The starting design is an 85-residue helical minibinder that rests its second and third helices against a plasmid stabilization system protein from Salegentibacter.

Target: MGFSLKINSSAQLDLKSAIDWYESKQFGLGKRFLNDFENTLIQIQSNPYIFQLENNSRNALLDIFPYLVIFEIDYQEIIILAIFNTHQNPTKKP

Starting binder: MMTAEEAKRIIDEVFEDLLRAARKLGSGPEEIRRLRRKVLIKMEVFNQLLEALEDNPEELVEFMDWAERAMREKKRELQEIIRRR

Structure prediction before any mutation:
Amino acid sequence: MGFSLKINSSAQLDLKSAIDWYESKQFGLGKRFLNDFENTLIQIQSNPYIFQLENNSRNALLDIFPYLVIFEIDYQEIIILAIFNTHQNPTKKP
Amino acid sequence: MMTAEEAKRIIDEVFEDLLRAARKLGSGPEEIRRLRRKVLIKMEVFNQLLEALEDNPEELVEFMDWAERAMREKKRELQEIIRRR
């Protein structure tokens, strides 16, 4: 079964902010973050139900970078809701 | 202050714990929760190393190269263990 995947506007802003922040620390580090994020989306898309459900959403850790990807499943669509550093306060997400 | 050597050691220990758990039959909910906490420790180590190496970009790049190779190798080992089960 194939899942379509969409990144909502809030998560797109989260992604851009993370990429920009890491790129400001070292040239090329933002691209490494993006690659890690994309690999995590592939994992989510291949078997989204293995990630623990909580209040209609699930989370996945990136392999390298200390970030969570928050997503939900709506029928055969995966919706990426937010991307947080594991030390960020999740109550302040947009 | 976290060093790259210390970070590598901690990350390797987390990976070895994951491999050890994958080889065991019947990992229970408590062991799974313990392993998840160790993964969060790995993530904290990465944050601390970014701060410690802020002024050492060559060392940071070398660490990132190492981490990417280590993760790929450990995921391959995990998949091999799971395939054999």
């Amino acid at each position: 079964m194939g899942f379509s995947l969409k990144i909502n506007s809030s998560a797109q802003l989260d992604l851009k902010s993370a990429i920009d922040w890491y790129e400001s620390k070292q040239f090329g580090l933002g691209k490494r973050f993006l690659n890690d994020f994309e690999n995590t989306l592939i994992q989510i898309q291949s078997n989204p139900y293995i990630f623990q459900l909580e209040n209609n959403s699930r989370n996945a850790l990136l392999d390298i970078f200390p970030y969570l990807v928050i997503f939900e499943i709506d029928y055969q669509e995966i919706i990426i809701l937010a991307i947080f550093n594991t030390h960020q306060n999740p109550t302040k997400k947009p | 202050m976290m060093t790259a050597e210390e970070a590598k050691r901690i990350i390797d220990e987390v990976f070895e714990d994951l491999l050890r758990a994958a080889r065991k039959l019947g990992s229970g909910p408590e062991e799974i929760r313990r392993l998840r906490r160790k993964v969060l420790i790995k993530m904290e180590v990465f944050n601390q190393l970014l701060e410690a190496l802020e002024d050492n970009p060559e060392e940071l790049v070398e660490f990132m190269d190492w981490a990417e190779r280590a993760m790929r190798e450990k995921k391959r080992e995990l998949q091999e263990i799971i395939r054999r089960r």

On binder helix 2, M43, F46 and N47 gather around target P66, while E44 hydrogen-bonds to target H87. On helix 3, D65 and E68 form salt bridges with target R32, and K75 pairs with target D63. All structures and outcomes here are computed, by comparing predicted interfaces, and none is measured. Residues belong to the binder unless marked as the target's.

## Trial 1: V39E

V39, on helix 2, grazes target L61. With glutamate there, predicted affinity decreases sharply, and the binder has no reliable placement. A likely reason is the cost of bringing a charge against a hydrophobic leucine.

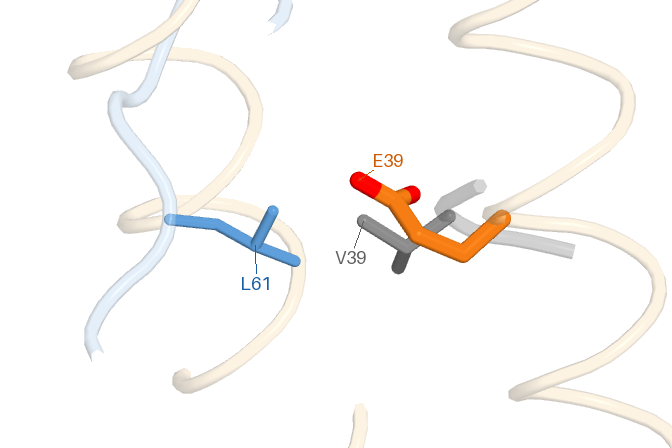
V39E laid onto the earlier pose near target L61, with the old side chain gray, the new one orange and the target blue. Only one of the repeated predictions is pictured each time, with dashes for its possible hydrogen bonds; the text follows the consensus of the predictions, so the two can differ.

## Trial 2: R36M/E68Q/M71R

R36 on helix 2 brushes target Q52. On helix 3, E68 pairs with target R32 and M71 lies against target D63 and I64. Predicted affinity decreases steeply, leaving no dependable complex. Losing a salt bridge and putting a charge beside target I64 could both contribute.

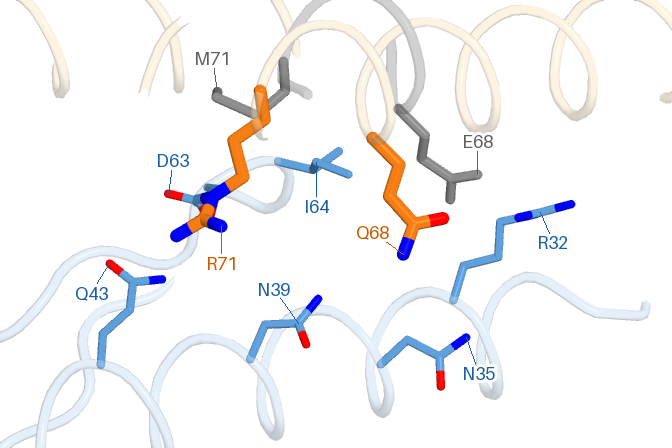
M71R and E68Q with target R32, N35, N39, Q43, D63 and I64.

## Trial 3: L19Y

L19 sits on helix 1, without lasting contact with the target. Predicted affinity increases, and this variant becomes the reference, the design that following trials build on and are compared with. Y19 also stays off the target, but L50 trades target Y22 for F65, and V61 eases away from target Q26. The contacts do not explain the gain, though tyrosine may adjust how the helices pack.

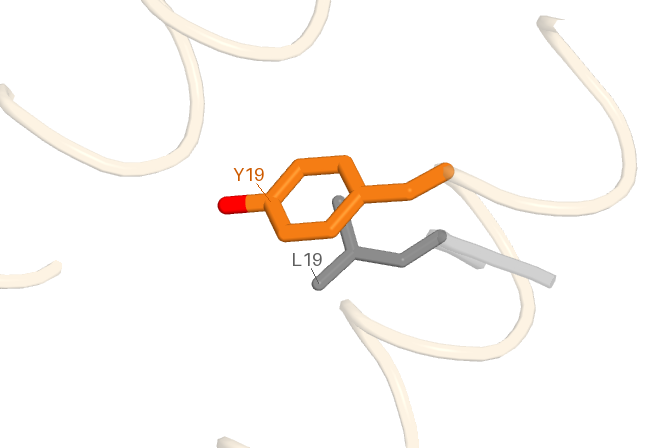
L19Y, with no target residue close enough to draw.

## Trial 4: M43E/L50V/M71V

All three are nonpolar contacts: M43 meets target L61 and P66, L50 meets target L29 and F65, and M71 meets target D63 and I64. The result is a large decrease in predicted affinity, with no trustworthy docking. A new charge and two shorter side chains probably suit these mostly hydrophobic surfaces poorly.

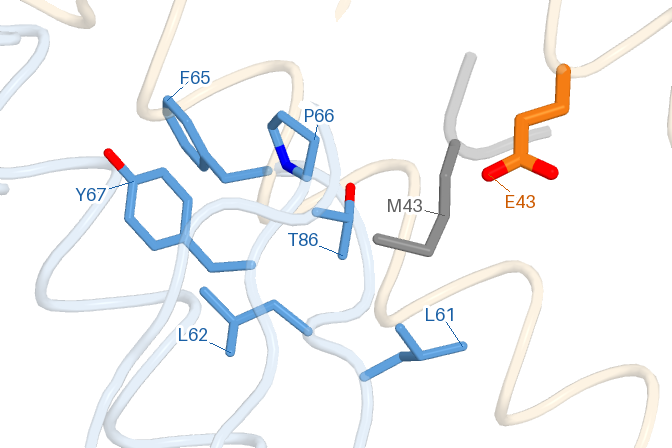
M43E laid onto the earlier pose, near target L61, F65, P66 and Y67.

## Trial 5: K42A/E68D/K75R

K42 hydrogen-bonds to the backbone of target D63, E68 contacts target R32 and I64, and K75 bonds to target Q43 and D63. Predicted affinity decreases greatly, and the binder's position becomes uncertain. Alanine cannot replace lysine's hydrogen bond, and the other mutations keep their charges but may have unsuitable reach or shape.

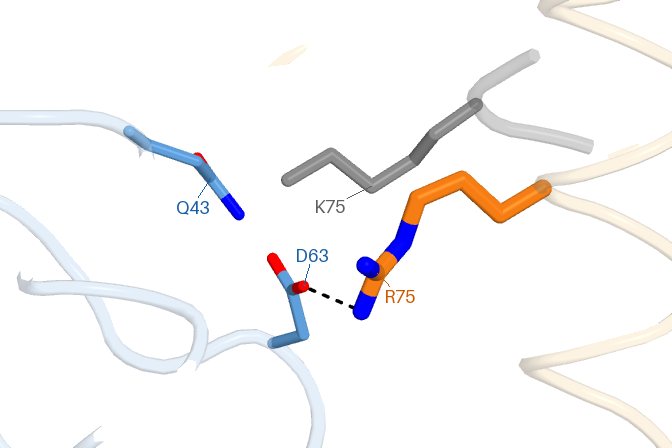
K75R with target Q43 and D63.

## Trial 6: M43V/F46D/E54L

Along helix 2, M43 rests on target L61 and P66, F46 touches target I64, and E54 pairs with target K25. This set brings a steep decrease in predicted affinity and no credible binding arrangement. Aspartate beside a hydrophobic loop is one plausible cause, and the lost partner for the target's lysine is another.

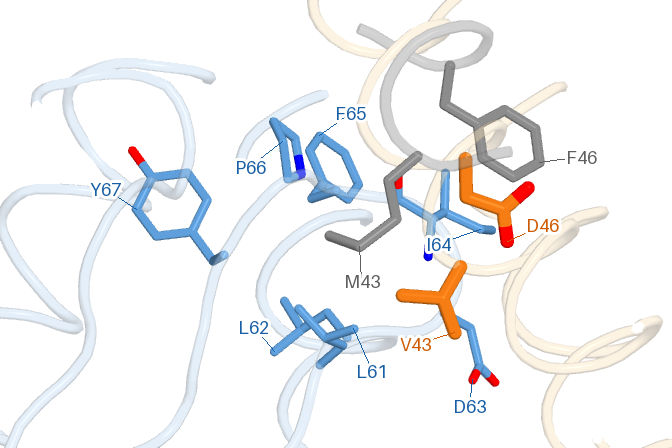
M43V and F46D laid onto the earlier pose, beside target L61 through Y67.

## Trial 7: R37M/L50I/V61E/E68I

R37 has no regular partner, L50 sits against target L29 and F65, V61 skims target R32, and E68 pairs with that arginine while touching target I64. Predicted affinity increases strongly, and all four mutations enter the reference.

The binder shifts. I50 nestles among target Y22, K25 and L29, and I68 lies against target R32 and I64, while M37 and E61 make little or no contact. R33 gains a salt bridge to target E54 and R36 a hydrogen bond to target N59, although K42 loses its bond to target D63. The gain may come from this overall reseating, and no single mutation can take the credit.

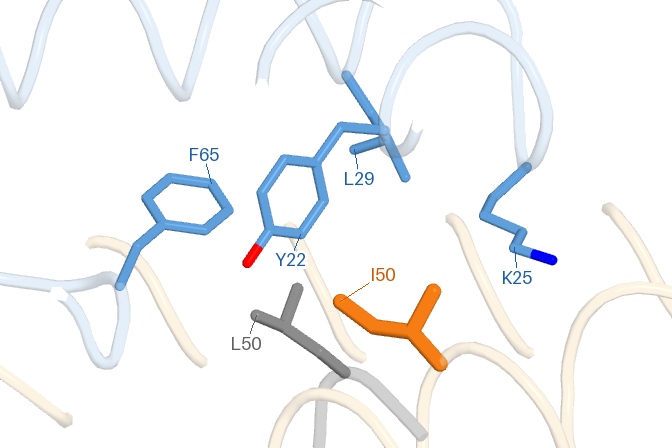
L50I with target Y22, K25, L29 and F65.

## Trial 8: R36L/L40A/E44N

R36 now bonds to target E54 and N59, L40 fills a patch formed by target L61, P66, Y67, L68 and F84, and E44 hydrogen-bonds to target N85 and H87. Predicted affinity decreases sharply. The binder docks differently, with L36 and A40 disengaged and N44 reaching the backbone of target L5. Together, the original residues probably hold helix 2 in place.

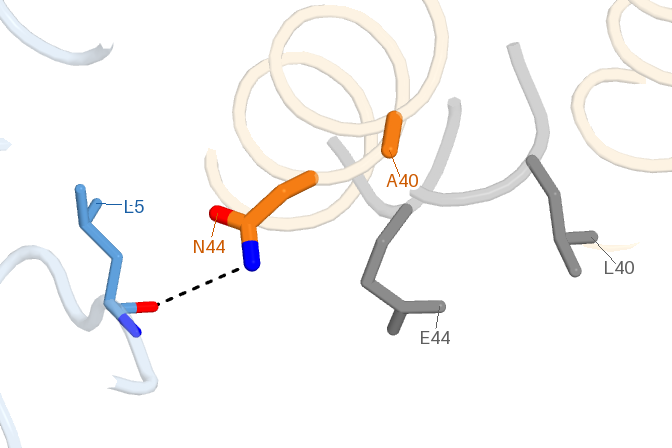
L40A and E44N near target L5, with the old binder laid onto the new pose.

## Trial 9: R36K/E44K/L60T

R36 engages target E54, N59 and L61, E44 engages target N85 and H87, and L60 on helix 3 leans on target Q26. A large decrease in predicted affinity follows, with no clear binding mode. Lysine cannot accept hydrogen bonds as glutamate does, and it may not reproduce arginine's branching network.

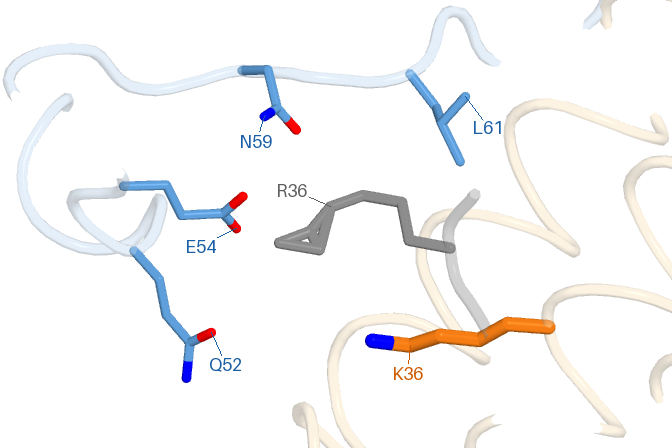
R36K laid onto the earlier pose, near target Q52, E54, N59 and L61.

## Trial 10: N47M/E61Y/M64L

N47 hydrogen-bonds to target Y22 and touches target W21 and P66. E61 only grazes target Q26, and M64 lies on target L29 and F65. Predicted affinity decreases markedly, and the complex is too uncertain to read. Methionine would give up the bond made by N47, while branched leucine may fit less well than flexible M64.

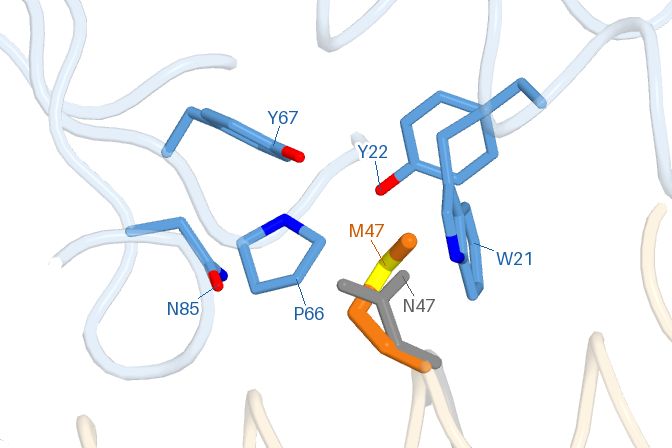
N47M laid onto the earlier pose, near target W21, Y22, P66, Y67 and N85.

## Trial 11: L40I/I50L/E51S/L60F

L40 occupies its hydrophobic patch, while I50, E51 and L60 line the target's stretch from W21 to L29. Predicted affinity decreases substantially. I40 retains only target L68, L50 just brushes target Y22, S51 loses contact, and F60 meets target K25 and L29. The thinner packing at 40 and 50 suggests that branching matters even when size and hydrophobicity stay the same.

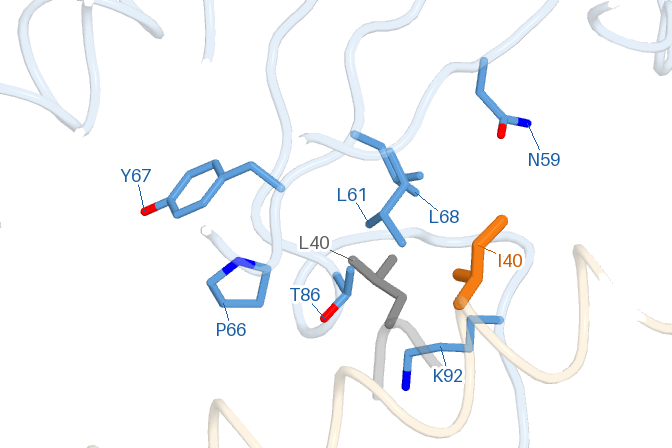
L40I with target L61, P66, Y67 and L68.

## Trial 12: E44H/M71I/R72V

E44 bonds to target N85 and H87, M71 rests on target I64, and R72 lightly touches target D63 and I64. Here predicted affinity decreases by a wide margin. H44 stays against target H87 without the hydrogen bonds, I71 still meets target I64, and L40 loses target F84. The missing bonds are a plausible cause, though E44H is not tested alone.

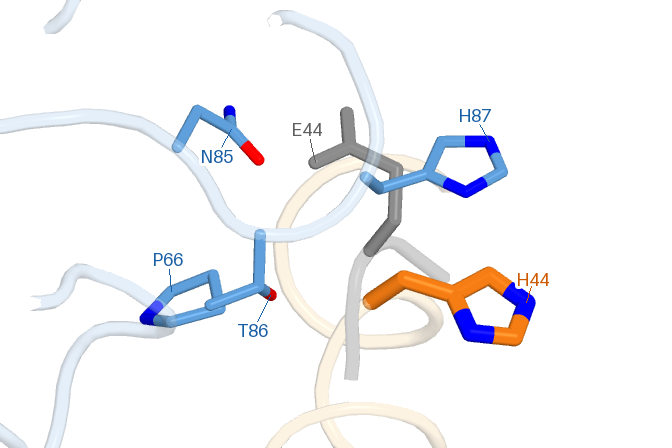
E44H with target P66, N85, T86 and H87.

## Trial 13: L40A/M43N/E44S

These neighbors on helix 2 cover the hydrophobic patch (L40), skim target P66 (M43) and bond to target N85 and H87 (E44). Replacing them greatly decreases predicted affinity. N43 gains a hydrogen bond to target T86, but A40 and S44 merely graze target H87, and R33 and R36 lose bonds to target E54 and N59, respectively. The new bond apparently cannot repay those losses.

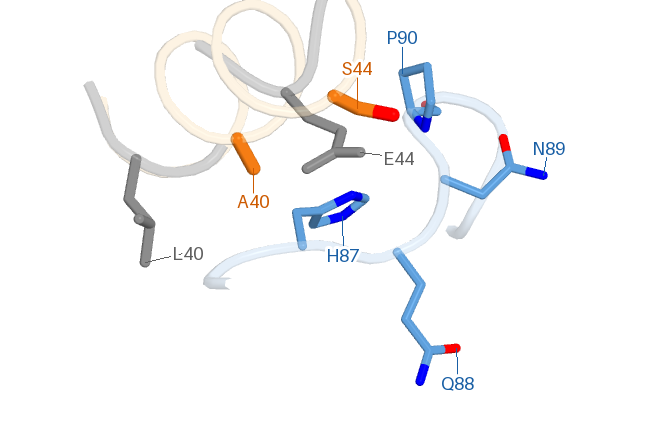
L40A and E44S near target H87, Q88, N89 and P90, with the old binder laid onto the new pose.

## Trial 14: L40N/E44T/D65E

L40 sits in the patch around target L68, E44 bonds to target N85 and H87, and D65 pairs with target R32. Predicted affinity decreases steeply. E65 keeps the salt bridge, whereas N40 only brushes target T86 and T44 touches target H87 without hydrogen bonding. That points to helix 2 as the likelier source of the loss.

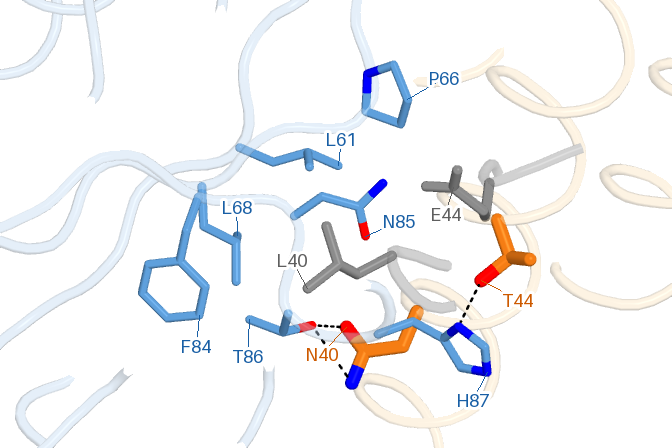
L40N and E44T with target L61, L68, F84, N85, T86 and H87.

## Trial 15: A21E/V39Y/I68E

A21 on helix 1 is off the interface, V39 touches target L61, and I68 lies against target R32 and I64. Predicted affinity increases, making this the new reference.

Y39 keeps the contact with target L61, and E21 has no target partner. E68 restores the salt bridge to target R32 while still touching target I64, and E51 gains one to target K25. Better charge pairing may explain the gain, which also suggests that E68I was not essential in trial 7.

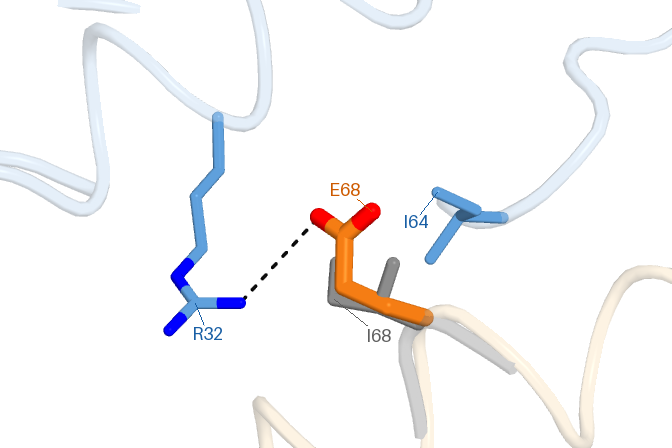
I68E with target R32 and I64.

## Trial 16: N47F/I50L/L60R

N47 contacts target W21 and Y22, I50 fits among target Y22, K25 and L29, and L60 meets target Q26. Predicted affinity decreases heavily, and no convincing placement emerges. As in trial 10, position 47 can no longer offer asparagine's hydrogen bond to target Y22, and the bulky ring may also crowd the site.

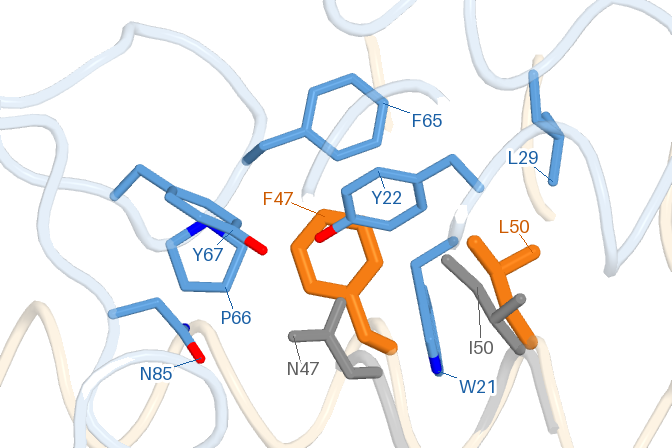
N47F and I50L laid onto the earlier pose, near target W21, Y22, L29, F65 and P66.

## Trial 17: L40N/D65E/E68M/M71F

L40 contacts target L61, Y67, L68 and F84, D65 and E68 pair with target R32, and M71 touches target I64. The decrease in predicted affinity is large. N40 turns to target T86, and R36 slips off target L61 and L68. The mutated helix 3 residues keep their partners, although M68 cannot form a salt bridge. Vacating the hydrophobic patch is probably a major cost.

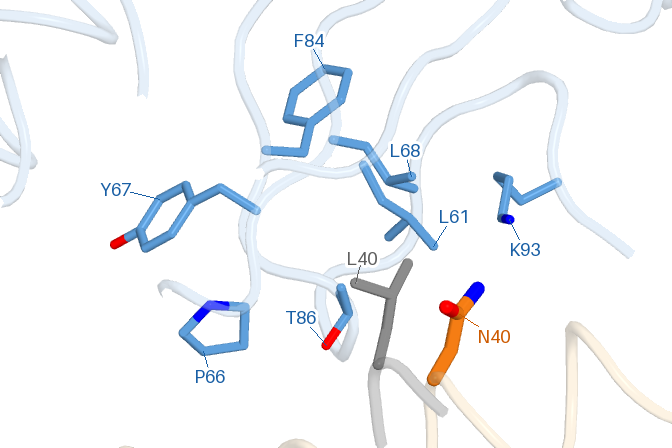
L40N with target L61, Y67, L68, F84 and T86.

## Trial 18: R72K

R72 on helix 3 lies along target D63 and I64, forming a salt bridge with the aspartate. Predicted affinity is essentially unchanged, so the reference keeps arginine. K72 preserves the packing without the bridge, suggesting that this charge pair adds little, perhaps because K75 already pairs with target D63.

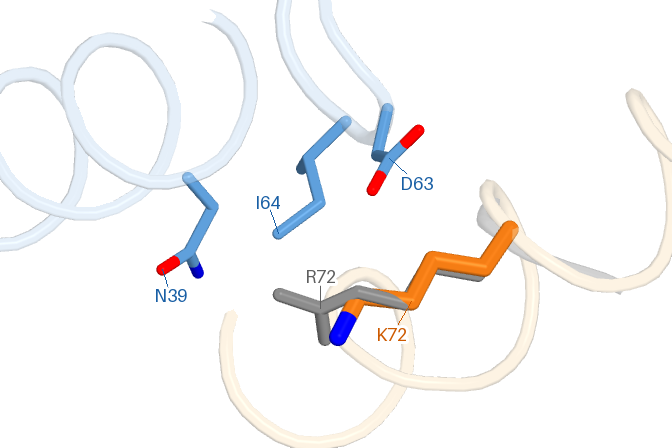
R72K with target N39, D63 and I64.

## Trial 19: E61T

E61 on helix 3 makes glancing contact with target Q26. Predicted affinity holds about level, and the reference stays. T61 gains a hydrogen bond to target Q26, while E44 loses its bond to target N85. These changes may offset each other, or both may be minor.

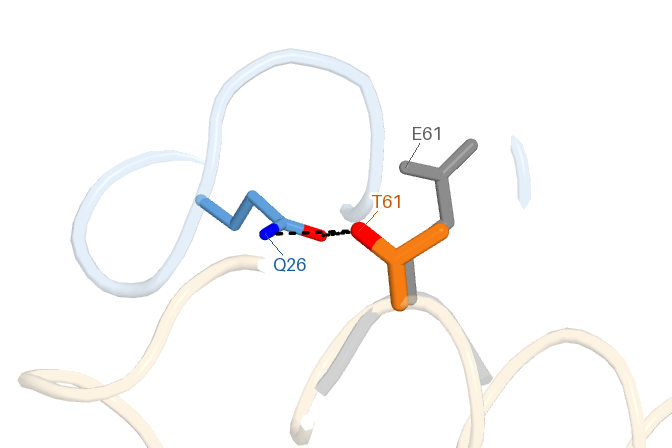
E61T with target Q26.

## What this target wants

The best design is the trial 15 variant, with predicted affinity far above the start and a confidently modelled interface. It carries L19Y/A21E/R37M/V39Y/L50I/V61E, with position 68 back at its original glutamate.

Best binder: MMTAEEAKRIIDEVFEDLYREARKLGSGPEEIRRLRMKYLIKMEVFNQLIEALEDNPEELEEFMDWAERAMREKKRELQEIIRRR

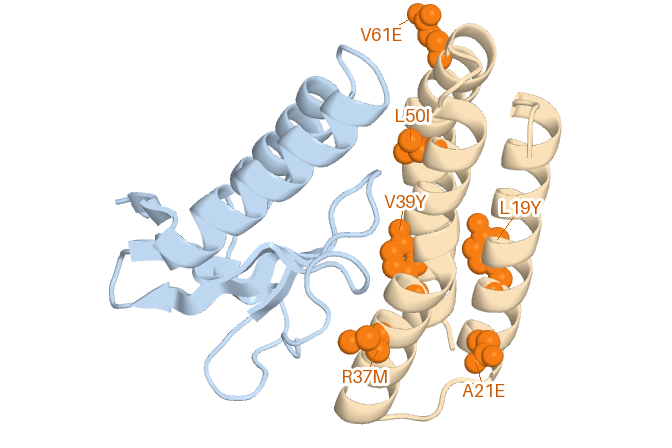
The whole final complex, with the target pale blue, the binder pale orange and side chains that differ from the start as orange spheres.

On helix 2, the predictions favor hydrophobic side chains of particular shapes: leucine at 40 against target L61, Y67, L68 and F84, and isoleucine at 50 against target Y22, K25 and L29. Tyrosine or valine suits 39, and F46 covers target F65 and P66. Around these, the favored polar residues are R36 for target E54 and N59, E44 for target N85 and H87, N47 for target Y22, and glutamates at 51 and 54 for target K25.

On helix 3, they favor methionines at 64 and 71 over target L29, F65 and I64, acidic D65 and E68 beside target R32, and K75 beside target D63. Positions 61 and 72 tolerate threonine and lysine, respectively, and tyrosine at 19 helps from outside the interface.

The predictions argue against glutamate at 39, smaller, polar or differently branched residues at 40, new charges on the hydrophobic contacts at 43, 46 and 71, and giving up the hydrogen bonding of E44 or N47. Of these warnings, only V39E rests on a single mutation, and the others are inferred from mutations made together.